Mutations in a minibinder against exoenzyme S synthesis regulatory protein ExsA

Target, ExsA from Bacteroidota: MLTANATEEQRLMGYETGASDYITKPFNFEILLSRIKHLIAQQAAFRSALQHKIEVKPQDIAITPLDEKLIQKAIAFTEQNIANPDFSVEELSRELGMSRVYLYKRLVALTGKAPLEFIRTVRLKRAAQLLSESQLTVAEVAYEVGFNNPKYFTKYFKQEFKELPSAYANNKRVKV

Starting binder: MSPGEEAEREEDIEILFIQAEEIQREMEEGAASPGATEEYYKLQIEAAEKAGDEEALREYRRQLEEFRERLRAQ

The two are predicted to dock like this:
């Protein structure tokens, strides 16, 4: 439990502690991984349904354990840079060792999301966690997850979770 | 260049445009950071290079530089 918090604090301090090989996995990683596995299964079913329409080239649609590791790395890099509003698809692709075009093809195939939407989804899911587990304001949460304007955070959050961030926080912080 | 390589090049160009359009929507909504806006121009430049579109290449390079100048003036 403290490991996740210590990782975030070490990143905020902005210096190397000499423990470069320690694990810095995001604490919502299991939820995202479960959704990725579900999307992979849905994609396989979708491909089967489309076989009768003769539209698919099979060369870039293999979903393997290596693809799961790719998604894990993509999530990890995004979480590592989550507070930086200038963290970009270019930076994500560079960190993953692939071109912007190849990253697009892999993320759409694996998750149904283009890279920009993928980054935004990770930010919004982290925001939901912060709203439920902290006393940060909606504006503070927006900045913490890399939005440069809380107004647009609110719009995208509602689009993703079907309720306003303030309502989400109130519902999850409910004293019963 | 083989027909398969040309088709892949054309697909790559389309993907670059799709990514640029996603950022453009964020720019229109005021949601794009300066870094995202710069990436928009870089995507358009890369697509123009792959397409051999020298007019588009010159124009987007000009727009990128103009954007960087405005950013520095702040």

All structures and binding effects described here are computed predictions, not measurements.

1. The first mutant is I15F/L16V/E46Q. In the starting binder, Ile15 rests against target Val101, Tyr104 and Lys105, Leu16 touches target Val101, and Glu46 forms a salt bridge with target Arg100. With these mutations, the binder ends up with far worse predicted binding, and the starting design is kept. No reliable complex emerges. Altered hydrophobic fit or the missing charge could be responsible, but their effects cannot be separated.

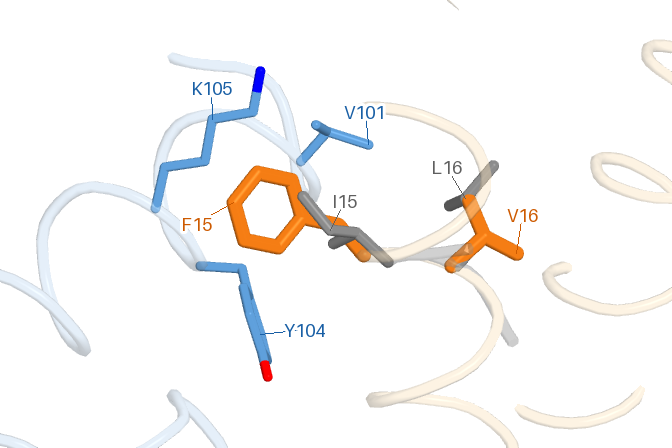
I15F/L16V is overlaid on the starting pose near target Val101, Tyr104 and Lys105, with old side chains gray, new ones orange and target residues blue. These views use one predicted model apiece and draw its polar contacts as dashes; the text goes by what most predictions agree on, which may be fewer bonds.

2. L43K replaces a leucine in the binder's second helix that lies against target Arg100. Modeling suggests that, upon L43K, the binder loses much of its affinity, so the mutation is dropped. The mutant cannot be placed with confidence. Leucine can pack along the hydrocarbon portion of arginine, whereas lysine probably brings a repelling positive charge.

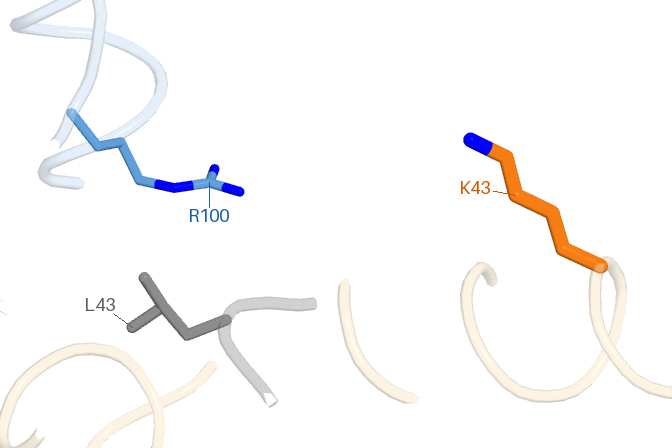
L43K is overlaid on the starting pose beside target Arg100.

3. A36S/E39D alters the same helix. Binder Ala36 grazes target Asp86, while binder Glu39 touches target Val89 and hydrogen-bonds to the backbone there and at Glu90. The prediction for this mutant is that it binds better, and it becomes the best design so far. Ser36 brushes target Pro85, and Asp39 meets target Ser88 and forms a salt bridge with Arg100. That bridge may outweigh the nearby like charge of target Glu90 and the lost hydrogen bonds, including one from the backbone of binder Glu29 to target Tyr152, although neither mutation is tested alone.

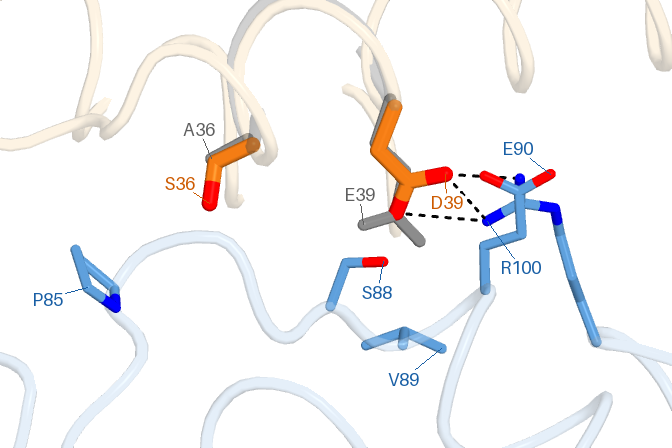
A36S/E39D is shown with target Pro85, Ser88, Val89, Glu90 and Arg100.

4. E22I changes a glutamate in the binder's first helix that only skims target Ala114 and Leu116. As a result of E22I, much of the predicted affinity is lost, and Glu22 stays. No dependable binding mode is found, and the faint original contacts do not explain so large an effect.

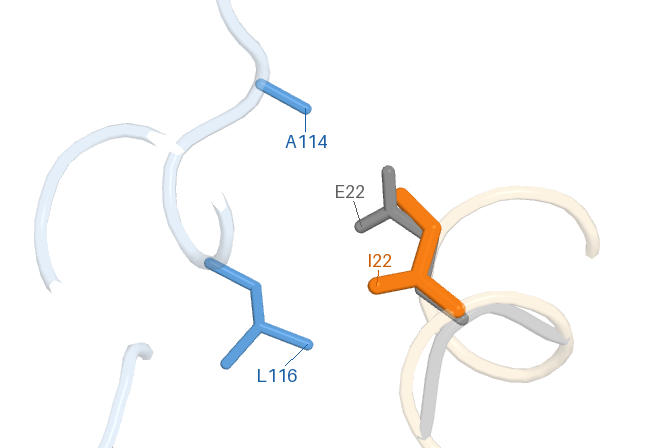
E22I is overlaid on the earlier pose near target Ala114 and Leu116.

5. In Q19E/P34R/D39E, the residues replaced are Gln19, which lies against target Tyr104; Pro34, which grazes target Asp86; and Asp39, which pairs with target Arg100. Between this mutant and the best design so far, the predicted advantage goes to the latter by a wide margin. The mutant's placement is uncertain. Glu39 is compatible with the starting complex, so the reversion is unlikely to be the whole cause, and a charge beside the target's tyrosine ring may contribute.

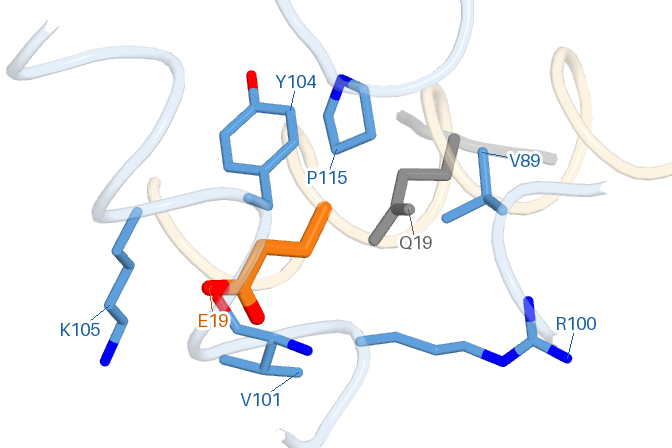
Q19E is overlaid on the earlier pose among target Val89, Arg100, Val101, Tyr104, Lys105 and Pro115.

6. G30H adds a side chain to the loop between the binder's first two helices, where Gly30 lightly touches target Asn149. With G30H, the binder ends up binding far worse in the model, and glycine is retained. There is no trustworthy complex to inspect, but the turn may need a backbone shape that glycine adopts more easily than other residues.

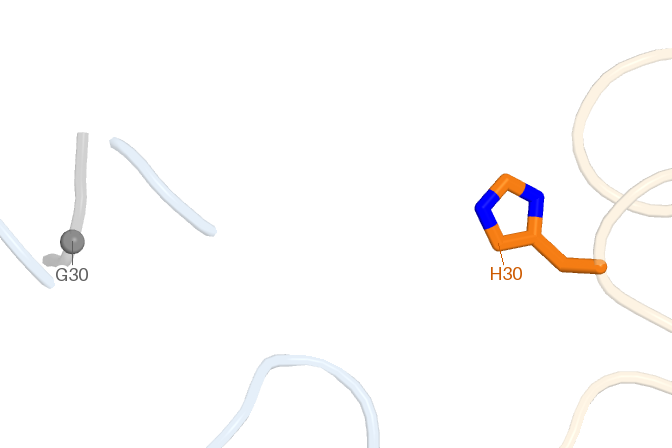
G30H is overlaid on the earlier pose, with no target residue near enough to draw.

7. I15G removes the first-helix side chain that nestles among target Val101, Tyr104 and Lys105. Modeling suggests a large loss of affinity upon I15G, and the mutation is discarded. The binder has no well-defined position on the target. Glycine presumably leaves this hydrophobic patch uncovered and may also loosen the helix.

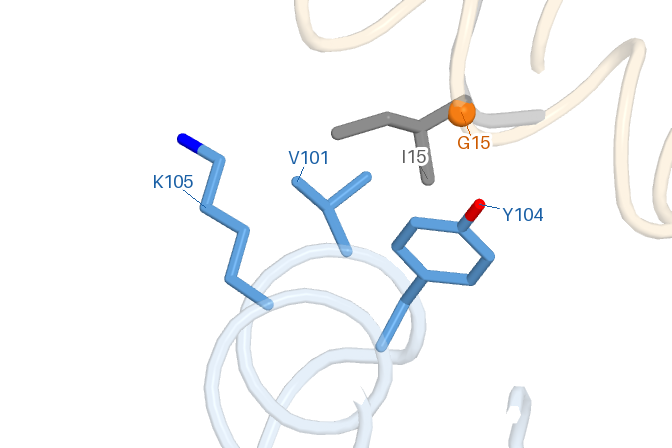
I15G is overlaid on the earlier pose against target Val101, Tyr104 and Lys105.

8. I15L/A31V puts an isomer of isoleucine at that same patch and enlarges binder Ala31, a loop residue resting on target Tyr152. For this mutant, the computed result is far weaker binding, and neither mutation is kept. Its contacts cannot be assigned reliably. Both substitutions remain hydrophobic, which suggests that shape matters at one or both sites.

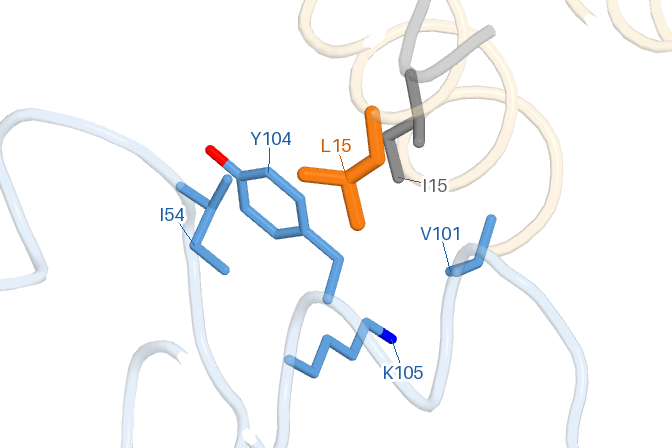
I15L is shown with target Ile54, Val101, Tyr104 and Lys105.

9. Q19M exchanges the polar glutamine lying against target Tyr104 for a nonpolar residue of similar length. As a result of Q19M, predicted affinity is gained, and the mutant becomes the best design so far. The binder shifts on the target, and Met19 reaches target Val89 and Arg100 as well as Tyr104. Flexible methionine probably fits these surfaces without the cost of burying a polar group.

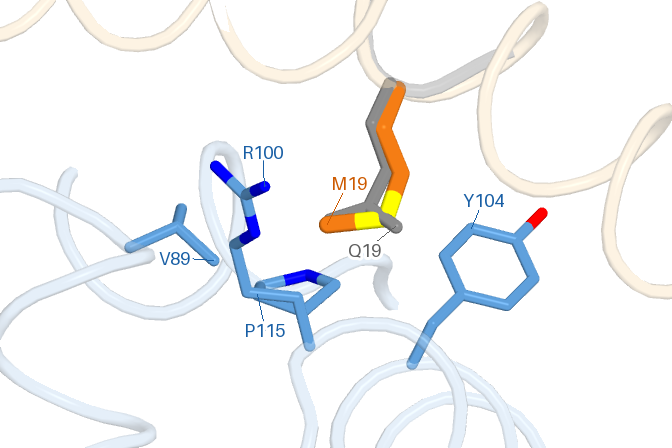
Q19M is shown with target Val89, Arg100, Tyr104 and Pro115.

10. Q44R changes a glutamine in the binder's second helix that has no persistent contact with the target. Q44R against the best design so far is a tie in predicted binding, and Gln44 is kept. Although the binder's placement shifts, Arg44 also finds no lasting partner, which likely explains the tolerance.

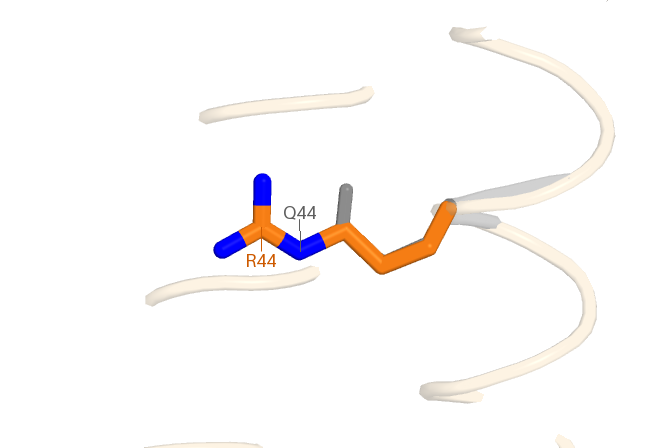
Q44R is shown with the earlier binder overlaid on the new pose and no target residue near enough to draw.

11. K42D reverses the charge of binder Lys42, which leans on target Glu90 and forms a salt bridge with it. With K42D, the binder ends up with about the same predicted binding, and the mutation is not carried forward. Asp42 only brushes target Arg100, and binder Asp39 is no longer close to target Glu90. Relief of that repulsion may offset the lost bridge.

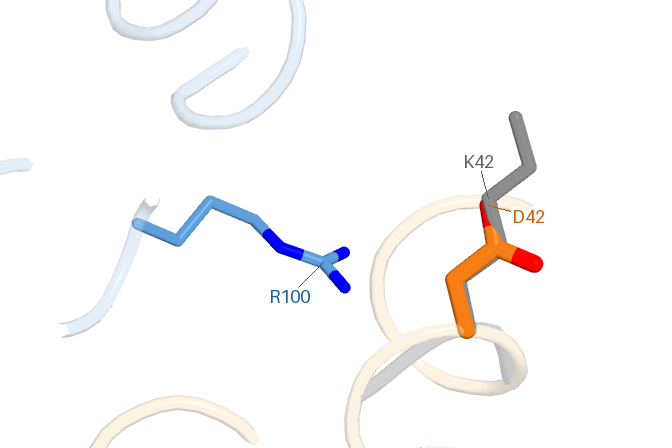
K42D is shown near target Arg100, with the earlier binder overlaid on the new pose.

12. P34D replaces the proline at the start of the binder's second helix, in marginal contact with target Asp86. Modeling suggests that affinity falls sharply upon P34D, so Pro34 stays. No convincing complex is obtained. Repulsion from target Asp86 is possible, but the mutant containing P34R also fares poorly, so the rigidity of proline may matter more than charge.

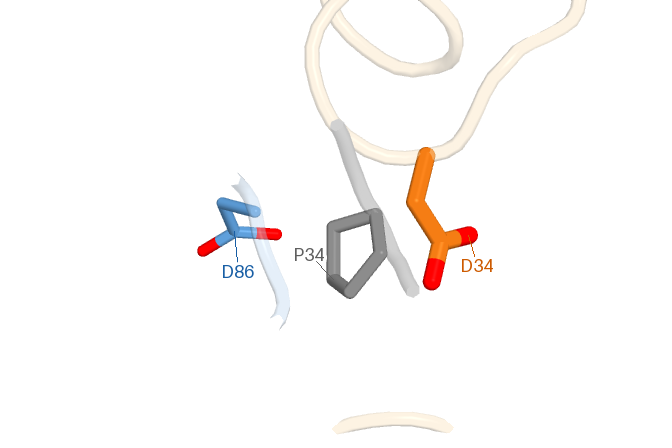
P34D is overlaid on the earlier pose beside target Asp86.

13. A31P/K42D/E46P alters the loop alanine on target Tyr152 and the residues that form salt bridges with target Glu90 and Arg100. The prediction here is much poorer binding, and the mutant is set aside. Its bound arrangement is unresolved. Because K42D alone is tolerated, the prolines are the likelier cause: Pro46 removes a charge and probably disrupts the helix, while Pro31 may distort the loop.

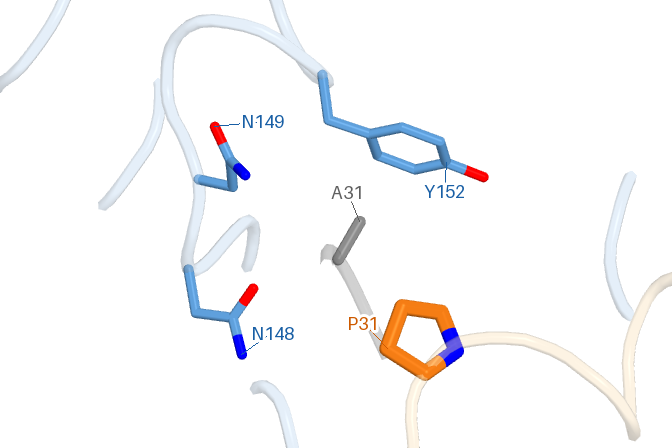
A31P is overlaid on the earlier pose near target Asn148, Asn149 and Tyr152.

14. E8K/E26M/A31Y spans the binder's first helix and loop. Glu8 has no regular target partner, whereas Glu26 forms a salt bridge with target Arg120, touches target Leu116 and Tyr152, and hydrogen-bonds to that tyrosine, on which binder Ala31 also rests. As a result of these mutations, a large share of the modeled affinity is lost, and none is adopted. Without a credible complex, the missing polar bonds at position 26 and crowding at position 31 both remain plausible causes.

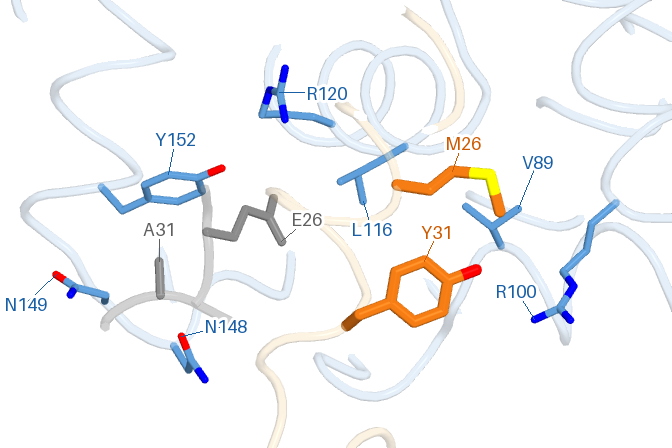
E26M/A31Y is overlaid on the earlier pose with target residues including Leu116, Arg120 and Tyr152.

15. E11L/L43Q replaces binder Glu11, which skims target Lys105, and binder Leu43, which lies along target Arg100. Set against this mutant, the best design so far holds a large predicted advantage and is kept. New contacts cannot be established. Together with L43K, the result suggests that position 43 prefers a nonpolar side chain, although E11L may share responsibility.

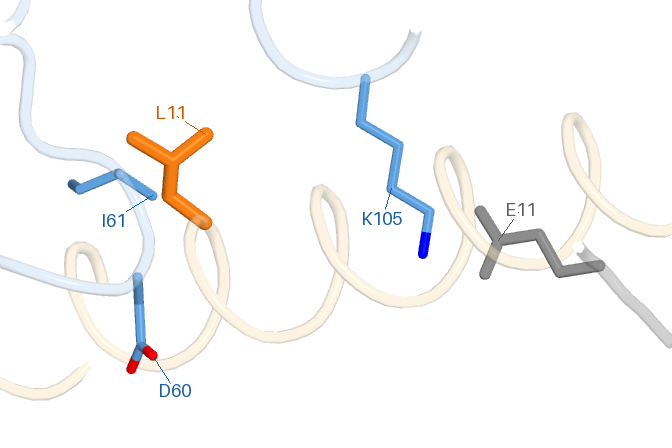
E11L is overlaid on the earlier pose with target Asp60, Ile61 and Lys105.

16. F17R/G35A/E69R makes a change in each binder helix. Phe17 and Glu69 have no sustained target contact, while the backbone of Gly35 hydrogen-bonds to target Asp86. With this combination, the binder ends up with better predicted binding and becomes the best design so far. Ala35 sits against target Asp86 in place of the hydrogen bond, binder Asp39 gains packing with target Arg100, and neither new arginine engages the target steadily. Alanine may stabilize the helix, and the arginines may act through the fold or overall charge, but no single mutation can be credited.

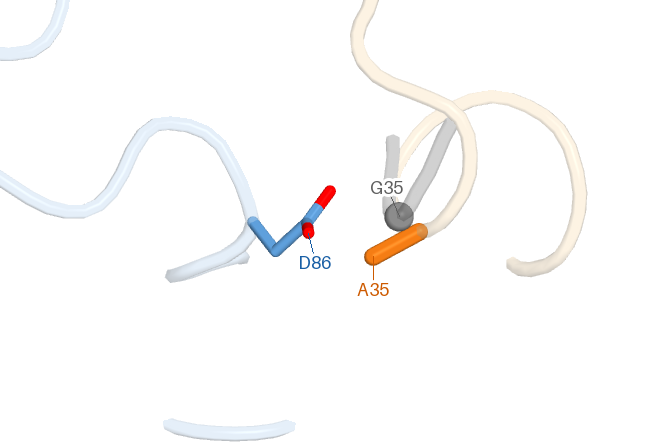
G35A is shown beside target Asp86.

17. In I23A/A31Y/S33A, the original Ile23 grazes target Leu116, Ala31 rests on target Tyr152, and Ser33 touches target Asp86 and hydrogen-bonds to the backbone of target Pro85. Modeling suggests that the binder loses a great deal of affinity, and the mutations are rejected. No clear docking arrangement results. This mutant shares A31Y with mutant 14, consistent with limited room in the loop, though losing the serine hydroxyl or trimming Ile23 could also matter.

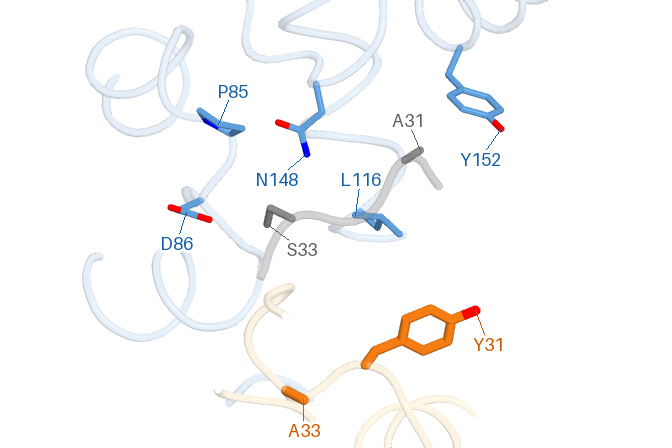
A31Y/S33A is overlaid on the earlier pose with target Pro85, Asp86, Leu116, Asn148 and Tyr152.

18. G30H/A35Y/D39Y introduces rings at binder Gly30, now lightly touching target Tyr152; Ala35, against target Asp86; and Asp39, which contacts target Glu90 and pairs with target Arg100. This mutant is expected to bind far worse and is not retained. Its position on the target is uncertain. G30H alone is damaging in an earlier design and may suffice, while the tyrosines remove a salt bridge and could crowd the interface.

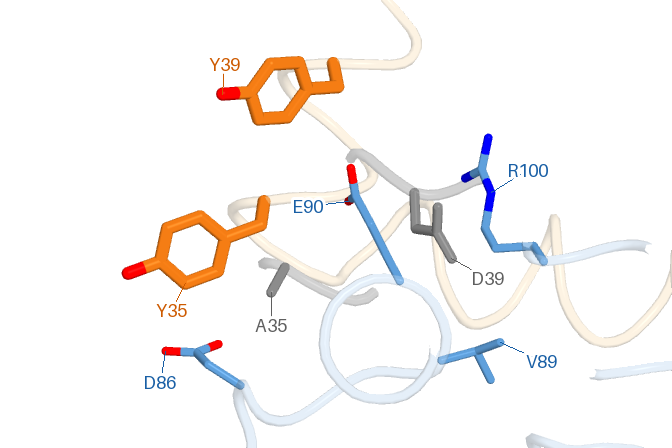
A35Y/D39Y is overlaid on the earlier pose with target Asp86, Val89, Glu90 and Arg100.

The best design overall is mutant 16, which carries F17R/Q19M/G35A/A36S/E39D/E69R relative to the start. It is predicted to bind far better than the starting binder, with a confidently modeled interface.

Final binder: MSPGEEAEREEDIEILRIMAEEIQREMEEGAASPASTEDYYKLQIEAAEKAGDEEALREYRRQLEEFRRRLRAQ

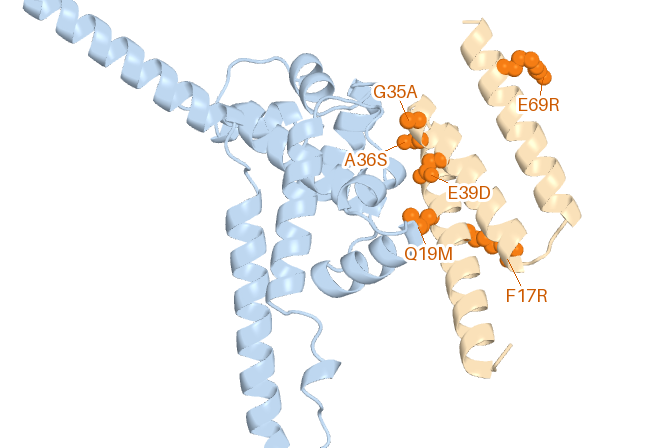
The final complex is shown with the target pale blue, the binder pale orange and side chains that differ from the start as orange spheres.

The predictions favor a binder that covers target Val101 and Tyr104 with well-fitted nonpolar side chains, here Ile15, Leu16, Ile18 and Met19. Methionine outperforms glutamine at position 19, and every mutant that replaces Ile15 does poorly. Around this patch, acidic binder residues meet the target's basic ones: Asp12 pairs with Lys105, Glu26 with Arg120, Glu29 with Lys155, and both Asp39 and Glu46 with Arg100. Target Arg100 also appears to prefer a nonpolar neighbor at binder position 43, whereas the salt bridge from binder Lys42 to target Glu90 seems dispensable.

In and beside the binder's loop, the models favor compact residues: Gly30 and Ala31 near target Tyr152, and Ser33, Pro34 and Ala35 near target Asp86. They disfavor lysine at binder position 43 and, on evidence drawn largely from combined mutations, bulky rings around the loop and proline within the second helix. A light contact does not mean a position is free to change, since E22I, G30H and P34D each sharply reduce predicted binding.